The binder covers a run of β-strands on the Pelobates cultripes nicotinamide N-methyltransferase-like protein, along with hydrophobic patches on the neighboring helices. This surface offers backbone groups for strand pairing and nonpolar side chains to pack against.

Target sequence: MDPSSHKRYHLHECEPTDRFNAYYSGTVEKYITDETVRFPMQQLYKVAGQGQITGDYLIDISSGCNIHHLLPMFEFFKDITILEFSDLCLKELVKWKHRESESYDWTHALSIMKELQGSR

Starting design, an 81-residue minibinder: MSFNKNSTVKLASKEEIEEALGGQELPYKEKEGAEIVAQLIAISKEGDAPQIIYRYSSGKSEIEISRDVDPDLVKRLLKLA

In silico complex, binder last:
């Protein structure tokens, strides 16, 4: 029996904030966020800007509390709907949507968007 | 200024999620050691040429444009829009 898989069930329910601080926050080491934040944003902006994707509605299924991947898509889609199963993640998304001071800080992702838009 | 000045972002209700996805199988969530597939799906008003644009699964994030989307899922997702 693997102790980490059976005796640590509550660790499998990691709170959104722990995940954000470990992998997505602007305070995370750059070599990590280059992969978790910058690369997805760069690639999404590239494919959308090249006209390789089309549509009227964007549906985001199960991305947790992360919104950075939506930032490059706002220019191309007027209607975005998020389907998120986790109540904990939904609470954070509500804070983000209402611009509450306790919402996660995505300033580094906004800076990346400025870089992407300015490189045209 | 706001990153969403031209876009409206909606958080679907639990009822809407159940209606859209309740009969669909999704990968298990990452927190239980199962593969999680976070997906961005683009659809038109007509429901034609749906596209999966972005997938995240355990250990890999990828940009992949796939048109292999369940037509019944597309019909249910259009009801959200």
């Amino acid at each position: 029996m693997d102790p980490s898989s059976h005796k640590r069930y509550h660790l499998h329910e990691c709170e959104p904030t722990d995940r954000f601080n470990a992998y997505y926050s602007g305070t995370v080491e750059k070599y990590i966020t280059d992969e978790t934040v910058r690369f997805p944003m760069q690639q999404l902006y590239k494919v959308a800007g090249q006209g390789q994707i089309t549509g009227d509605y964007l549906i985001d299924i199960s991305s947790g509390c992360n919104i950075h991947h939506l930032l490059p898509m706002f220019e191309f889609f007027k209607d975005i709907t998020i389907l998120e199963f986790s109540d904990l993640c939904l609470k954070e998304l509500v804070k983000w949507k209402h611009r509450e001071s306790e919402s996660y800080d995505w300033t580094h992702a906004l800076s990346i968007m400025k870089e992407l838009q300015g490189s045209r | 200024m706001s990153f969403n000045k031209n876009s409206t972002v909606k958080l679907a209700s639990k009822e809407e999620i159940e209606e859209a996805l309740g009969g669909q199988e999704l990968p298990y969530k990452e927190k239980e050691g199962a593969e999680i597939v976070a997906q961005l799906i683009a659809i038109s008003k007509e429901g034609d040429a749906p596209q999966i644009i972005y997938r995240y699964s355990s250990g890999k994030s990828e940009i992949e444009i796939s048109r292999d989307v369940d037509p019944d899922l597309v019909k249910r997702l259009l009801k959200l829009a």

All structures and effects here are computed rather than measured, with each outcome resting on how a model rates the predicted interface. Each step makes substitutions in the template, the best design so far.

## Step 1: L26A

The binder's loop residue Leu26 rests on target Ile61 and Phe85. What happens when it shrinks to alanine?

Prediction: The design ranks about the same, and the template stays. Ala26 has no lasting target contact, but binder Ile41 now reaches target Ile61, which may compensate.

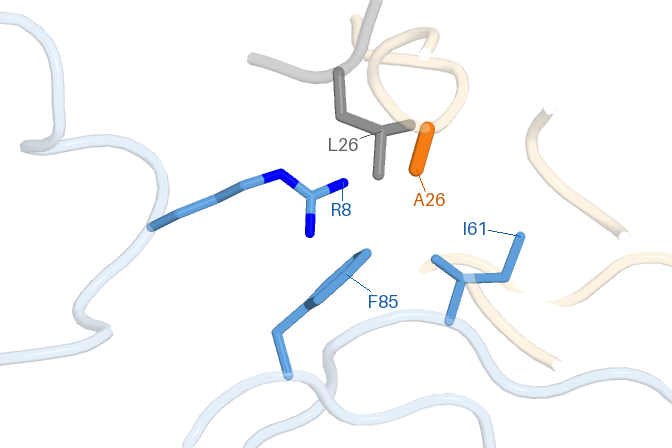
L26A near target Ile61 and Phe85, with the old side chain gray, the new one orange and target residues blue. Each close-up shows one of several predicted models, with close polar atoms joined by dashes; only those that persist from model to model count as bonds in the text.

## Step 2: A12E/K14L/Q51N

Binder Ala12 pairs its backbone with target Ile82 and touches Leu83, Lys14 forms a salt bridge with target Asp87, and Gln51 grazes target Ile53. How does A12E/K14L/Q51N fare?

Prediction: It ranks far worse and is dropped. Glu12 and Leu14 add backbone hydrogen bonds to target Glu84, and Leu14 settles on target Leu83 and Phe85, which binder Ile17 leaves. Disturbed packing of the binder's first helix may contribute, though no substitution is tested alone.

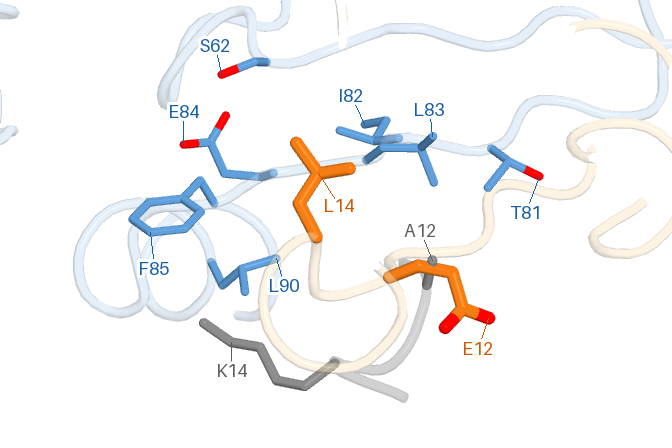
A12E/K14L beside target Ile82, Leu83, Glu84 and Phe85.

## Step 3: L77I

Leu77, in the binder's second helix, lies against target Ile59. Does switching to its isomer, isoleucine, matter?

Prediction: The modelled interaction gets much weaker, so leucine stays. Ile77 still touches target Ile59, and the contacts do not explain the drop. Possibly a side chain branched close to the backbone fits this helix poorly.

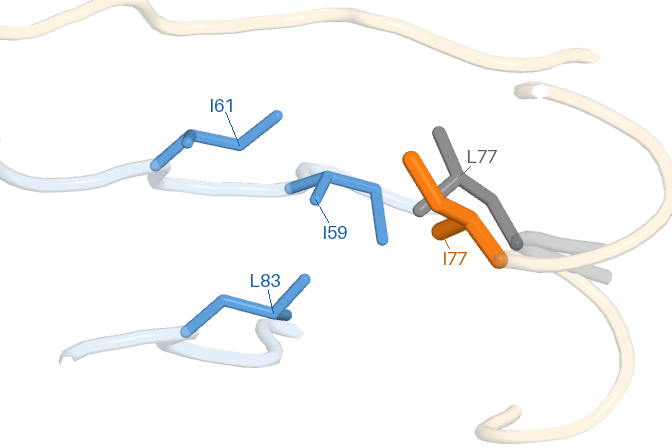
L77I with target Ile59, Ile61 and Leu83.

## Step 4: A42S

Ala42, on the binder's second strand, touches target Phe77. What does adding a hydroxyl group do?

Prediction: The ranking barely moves, and alanine is retained. Ser42 keeps that contact and hydrogen-bonds to the backbone of target Thr54. The new bond may only repay the cost of taking a hydroxyl out of water.

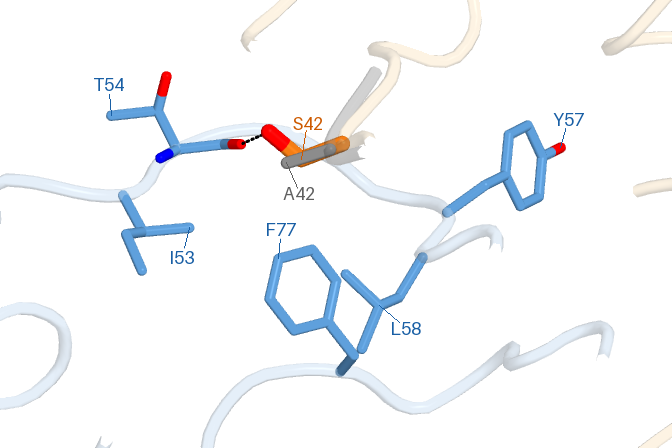
A42S near target Thr54 and Phe77.

## Step 5: K29Y

Binder Lys29 sits in a loop with no consistent target contact. What follows when it becomes tyrosine?

Prediction: Predicted binding is about the same, and the template is unchanged. Tyr29 finds no steady partner either, so its ring probably has nothing to bury itself against.

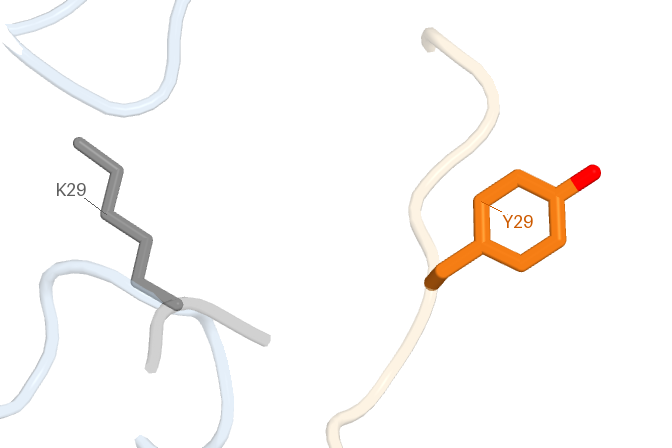
K29Y, with the old binder laid onto the new pose and no target residue close enough to draw.

## Step 6: S2K

Near the binder's N-terminus, Ser2 brushes target Arg99. How does a positively charged lysine fare here?

Prediction: It ranks level with the template and is not kept. Lys2 also only skims the arginine, probably too loosely for the like charges to matter.

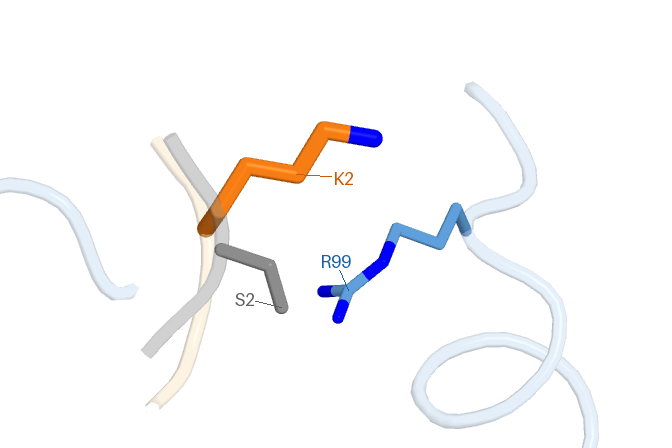
S2K beside target Arg99.

## Step 7: I17V/A42E/S61V

Binder Ile17 packs against target Leu83 and Phe85, Ala42 meets target Phe77, and Ser61 grazes target Phe39 and Pro40. What does I17V/A42E/S61V do?

Prediction: The result is a poorer predicted binder and is set aside. Val17 keeps both partners, Val61 rests on target Pro40, and Glu42 hydrogen-bonds to target Thr54 and Gly55. Placing a charge beside target Phe77 may cost more than those bonds return, although either valine could share the blame.

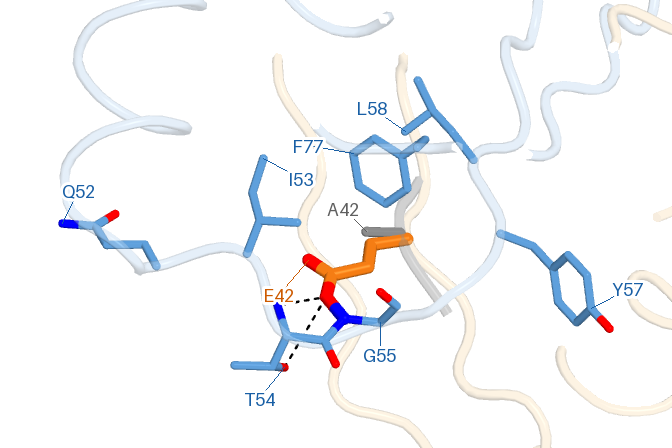
A42E among target Ile53, Thr54, Gly55 and Phe77.

## Step 8: S7W/A20I/K31Y

Binder Ser7 hydrogen-bonds to the backbone of target Phe74 and Phe77, Ala20 lightly touches target Leu83, and Lys31 has no regular partner. What comes of the bulkier S7W/A20I/K31Y?

Prediction: The design ranks far worse, leaving the template in place. The pose shifts, with Trp7 lying against target Phe74, Ile82 and Trp96, while binder Val9 loses target Phe74 and Trp96. The large ring may push the binder's first strand out of register, but its effect is not isolated.

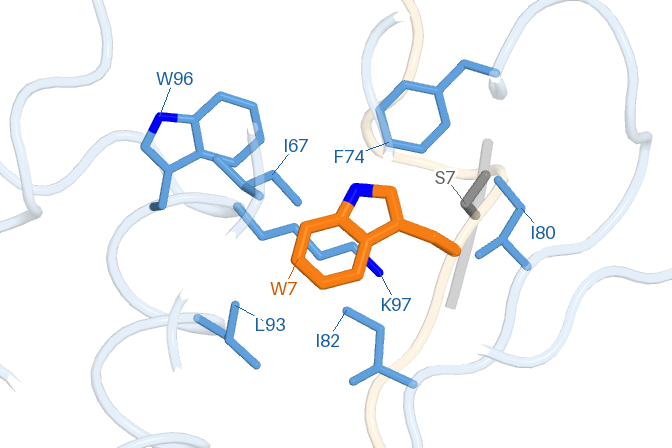
S7W near target Phe74, Ile82 and Trp96, with the old binder laid onto the new pose.

## Step 9: S7E/A12I/I43Y

All three binder residues bond to target backbone: Ser7 at Phe74 and Phe77, Ala12 at Ile82, and Ile43 at Asp56 and Tyr57. Where does S7E/A12I/I43Y rank?

Prediction: It roughly ties with the template, which stays. In a shifted pose, Glu7 makes a backbone hydrogen bond to target Lys97, Ile12 touches target Thr81 and Leu83, and Tyr43 lies on target Tyr57. These gains may offset the strand pairing lost at binder Thr8.

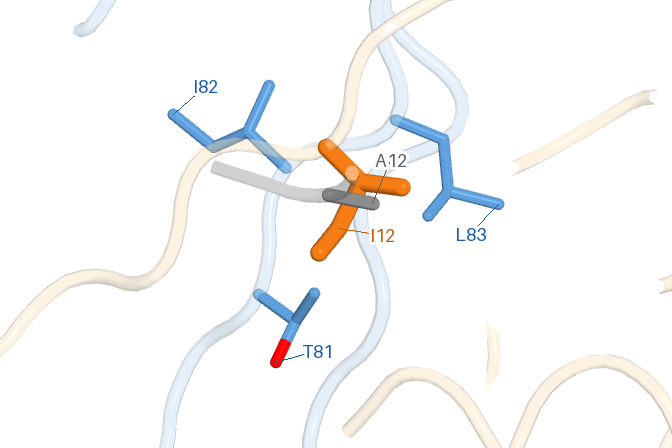
A12I with target Thr81, Ile82 and Leu83.

## Step 10: A38Y

Ala38, on the binder's second strand, contacts target Ser63. What happens when tyrosine takes its place?

Prediction: The modelled interaction gets stronger, and A38Y joins the template. Tyr38 reaches target Pro40, Leu44 and His69. A longer side chain probably fills space beside these helices that alanine leaves open, though contacts also rearrange around the binder's first helix.

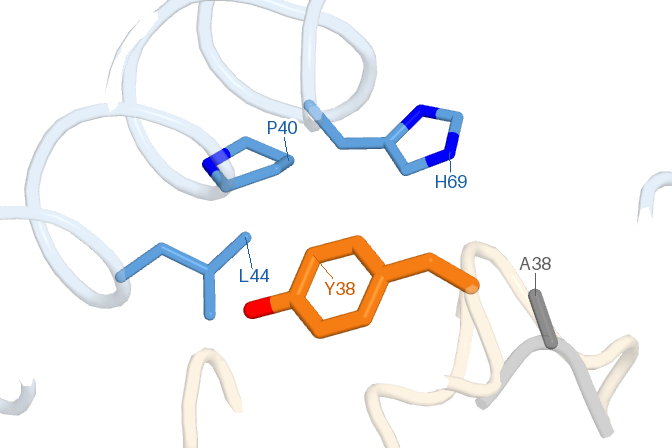
A38Y with target Pro40, Leu44 and His69, the old binder laid onto the new pose.

## Step 11: I43Y

Binder Ile43 pairs with the backbone of target Asp56 and Tyr57. What does I43Y do on its own?

Prediction: The rank is essentially unchanged, so isoleucine remains. Tyr43 preserves the pairing and adds packing against target Tyr57, which suggests that this position works mainly through its backbone.

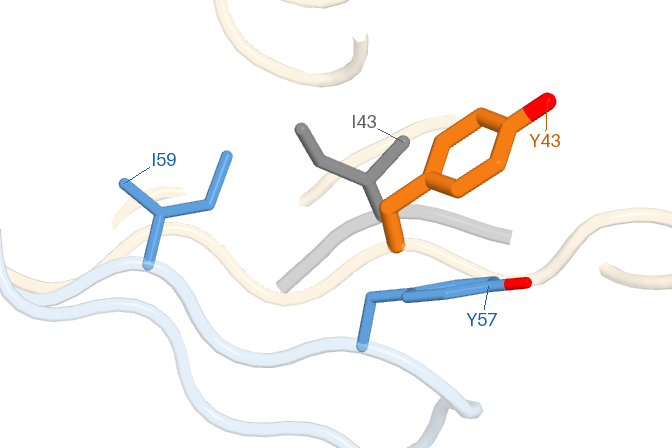
I43Y beside target Tyr57 and Ile59.

## Step 12: S7Q

Binder Ser7 bonds to the backbone of target Phe74 and Phe77 and leans on Lys78. Does the longer glutamine change things?

Prediction: It gives a comparable predicted binder and is not adopted. Gln7 loses those hydrogen bonds and only grazes target Phe74 and Lys78, so the serine's bonds appear dispensable.

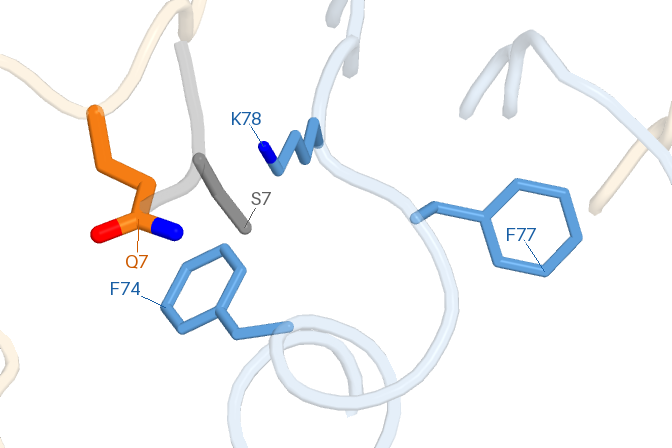
S7Q near target Phe74, Phe77 and Lys78.

## Step 13: Y38E/Q51L/R55Q

Binder Tyr38 contacts target Pro40, Leu44 and His69, and Gln51 bonds to the backbone of target Gln52 and Thr54. Binder Arg55 touches target Phe39 and Pro40 and bonds to Gln43. What is the effect of Y38E/Q51L/R55Q?

Prediction: The modelled interaction holds about steady, and the template stands. Glu38 retains only target His69, while Leu51 and Gln55 disengage. The contacts do not explain this tolerance, but position 38 may not strictly need a ring.

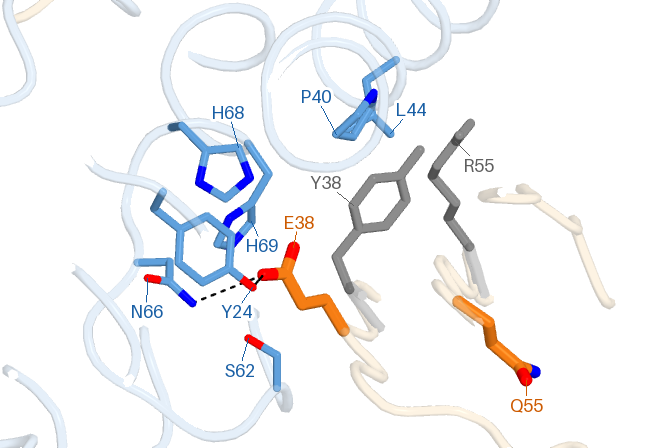
Y38E/R55Q with target Pro40, Leu44 and His69.

## Step 14: N4Y/L40Y/Q51R

Binder Asn4 touches target Phe74, Leu40 sits against target Leu44 and Asp60, and Gln51 bonds to the backbone of target Gln52 and Thr54. How does N4Y/L40Y/Q51R compare?

Prediction: It is a better predicted binder and becomes the template, with A38Y still in place. Tyr4 lies against target Phe74 and Trp96. Tyr40 fits among target Leu44, Leu58, Asp60 and His69, hydrogen-bonding to the histidine, while Arg51 has no stable contact. The rings plausibly bury more nonpolar surface, but the gain belongs to the three substitutions together.

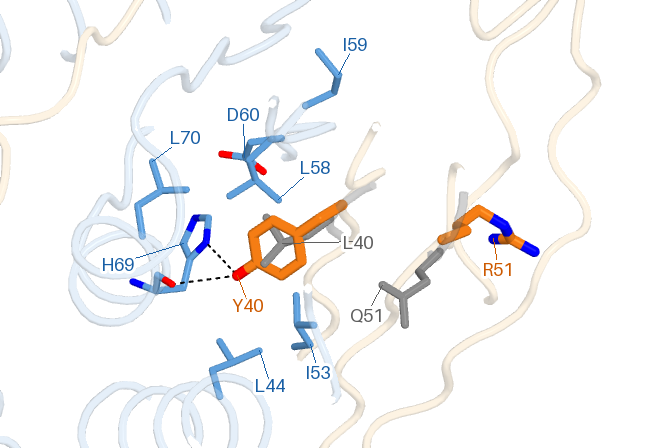
L40Y/Q51R with target Leu44, Ile53, Leu58, Asp60 and His69.

## Step 15: K29Q

In this template, binder Lys29 hydrogen-bonds to the backbone of target Ile61. What if it becomes glutamine?

Prediction: The two designs rank alike, and lysine stays. Gln29 makes no persistent contact, suggesting that this loop's hydrogen bond adds little.

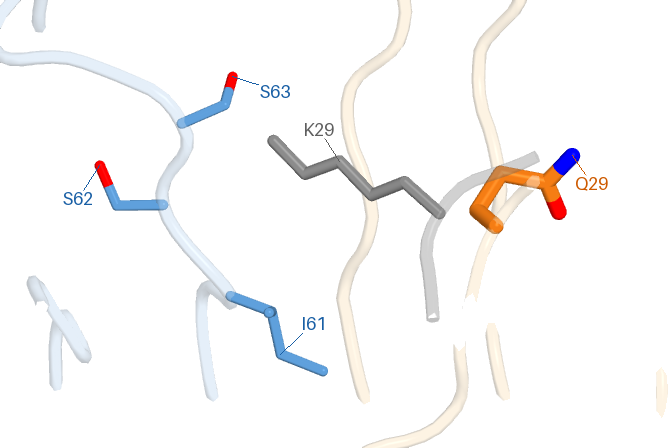
K29Q near target Ile61, Ser62 and Ser63.

## Step 16: Y40D/I43F/L78H

Binder Tyr40 lies among target Leu44, Leu58, Asp60 and His69, while binder Ile43 and Leu78 both touch target Tyr57. What results from Y40D/I43F/L78H?

Prediction: This is a much poorer predicted binder and is discarded. Asp40 loses target Leu44 and His69 and brings its negative charge close to target Asp60. Phe43 adds target Ile59, and His78 hydrogen-bonds to target Tyr57. Repulsion and lost packing at position 40 are a likely cause, though the other substitutions may contribute.

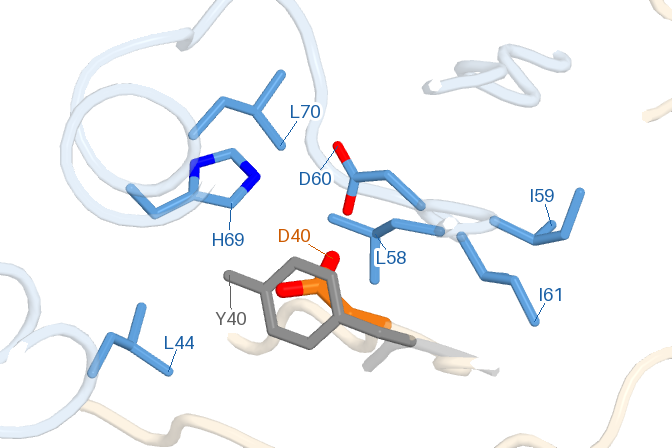
Y40D among target Leu44, Leu58, Asp60 and His69.

## Step 17: Y40F

Binder Tyr40 hydrogen-bonds to target His69 as well as packing beside it. What happens without its hydroxyl?

Prediction: Modelled binding is much the same, and the template keeps tyrosine. Phe40 loses the hydrogen bonds but retains the packing partners and adds target Met73. The ring therefore seems to matter more than the hydroxyl.

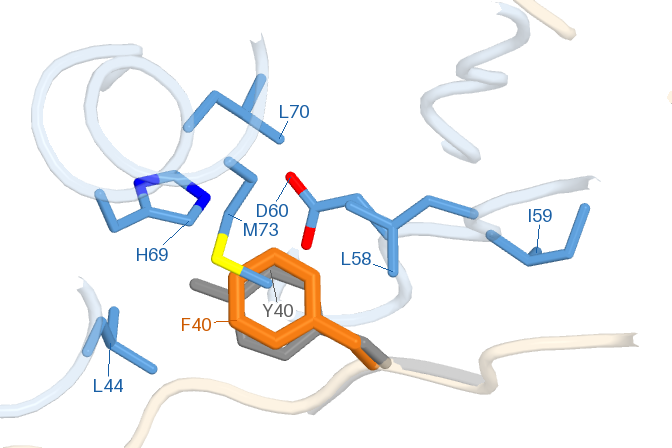
Y40F with target Leu44, Leu58, His69 and Met73.

## Step 18: Y4N/Y38A/Y40L

Binder Tyr4 covers target Phe74 and Trp96, Tyr38 now bonds to target His68, and Tyr40 bonds to target His69. What does restoring their starting residues with Y4N/Y38A/Y40L do?

Prediction: The modelled interaction gets weaker, so the tyrosines stay. The pose shifts and Asn4 merely brushes target Arg99. Ala38 keeps only target His69, and Leu40 holds its packing partners without the hydrogen bonds. Because Arg51 remains, the comparison supports the three tyrosines as a group.

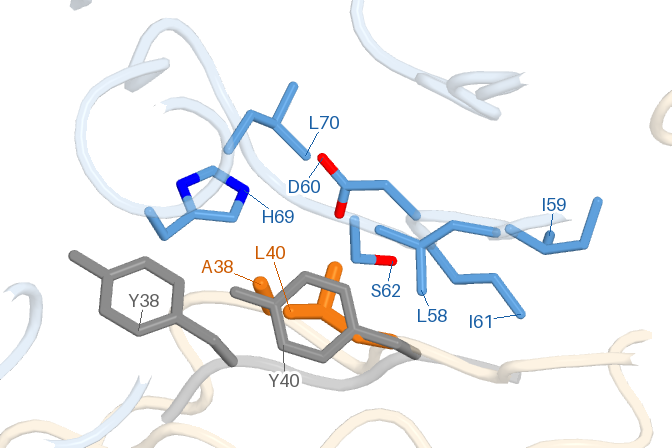
Y38A/Y40L near target Leu58, Asp60 and His69.

## Step 19: A12Q/K45V/L78F

Binder Ala12 pairs with target Ile82 and Glu84, Lys45 contacts target Asp56, and Leu78 rests on target Tyr57. How does A12Q/K45V/L78F rank?

Prediction: It ranks far worse and is not carried forward. Gln12 and Val45 keep their backbone bonds and add contacts with target Leu83 and Tyr57, respectively, but Phe78 comes away from the target. Lost helix packing or a polar side chain beside target Leu83 could be responsible.

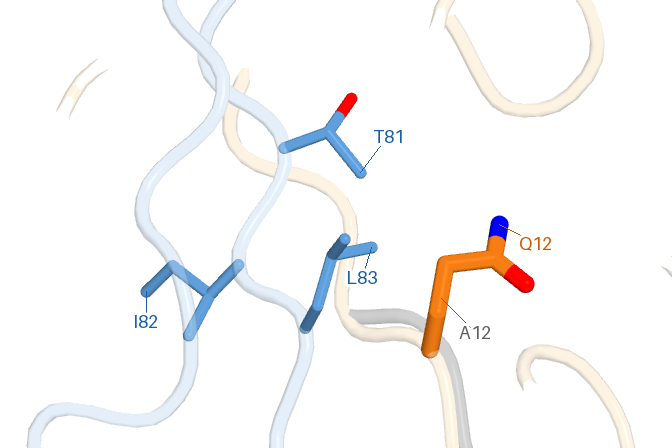
A12Q beside target Thr81, Ile82 and Leu83.

## What the target wants

The best design overall carries N4Y/A38Y/L40Y/Q51R and ranks better than the start.

Its sequence: MSFYKNSTVKLASKEEIEEALGGQELPYKEKEGAEIVYQYIAISKEGDAPRIIYRYSSGKSEIEISRDVDPDLVKRLLKLA

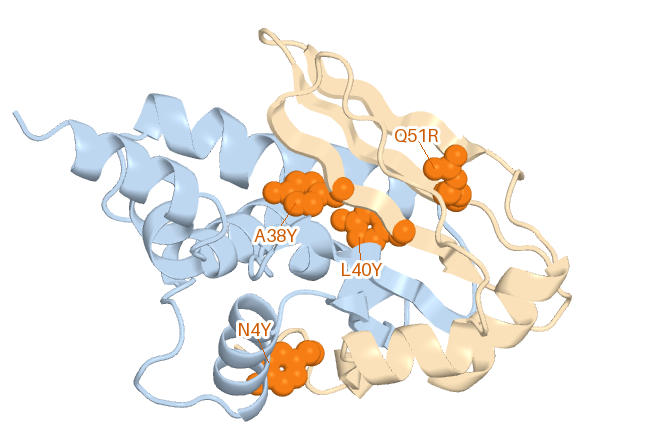
The final complex, with the target pale blue, the binder pale orange and side chains that differ from the start as orange spheres.

The predictions favor a binder that pairs with two target strands. Binder residues 8 to 12 run along target Lys78 to Glu84, and binder residues 39 to 43 along target Asp56 to Ile61. Hydrophobic side chains support this pairing, including binder Phe3, Val9, Leu11 and Ile17.

On that framework, the predictions favor tyrosines at binder positions 4, 38 and 40. Position 38 has the only gain traced to a single substitution and seems to need reach toward target His69, with glutamate tolerated in one combination. Position 40 accepts tyrosine or phenylalanine against target Leu44 and Leu58. The ring at position 4 covers target Phe74 and Trp96, although its separate value is untested.

The predictions also favor keeping binder Leu77, where even isoleucine is costly. Less certainly, since these come from combined substitutions, they favor keeping Leu78 and avoiding acidic residues at binder positions 40 and 42, long polar residues at 12, and tryptophan at 7. Extra hydrogen bonds alone earn little in these models, which appear to prefer well-fitted nonpolar packing around the paired strands.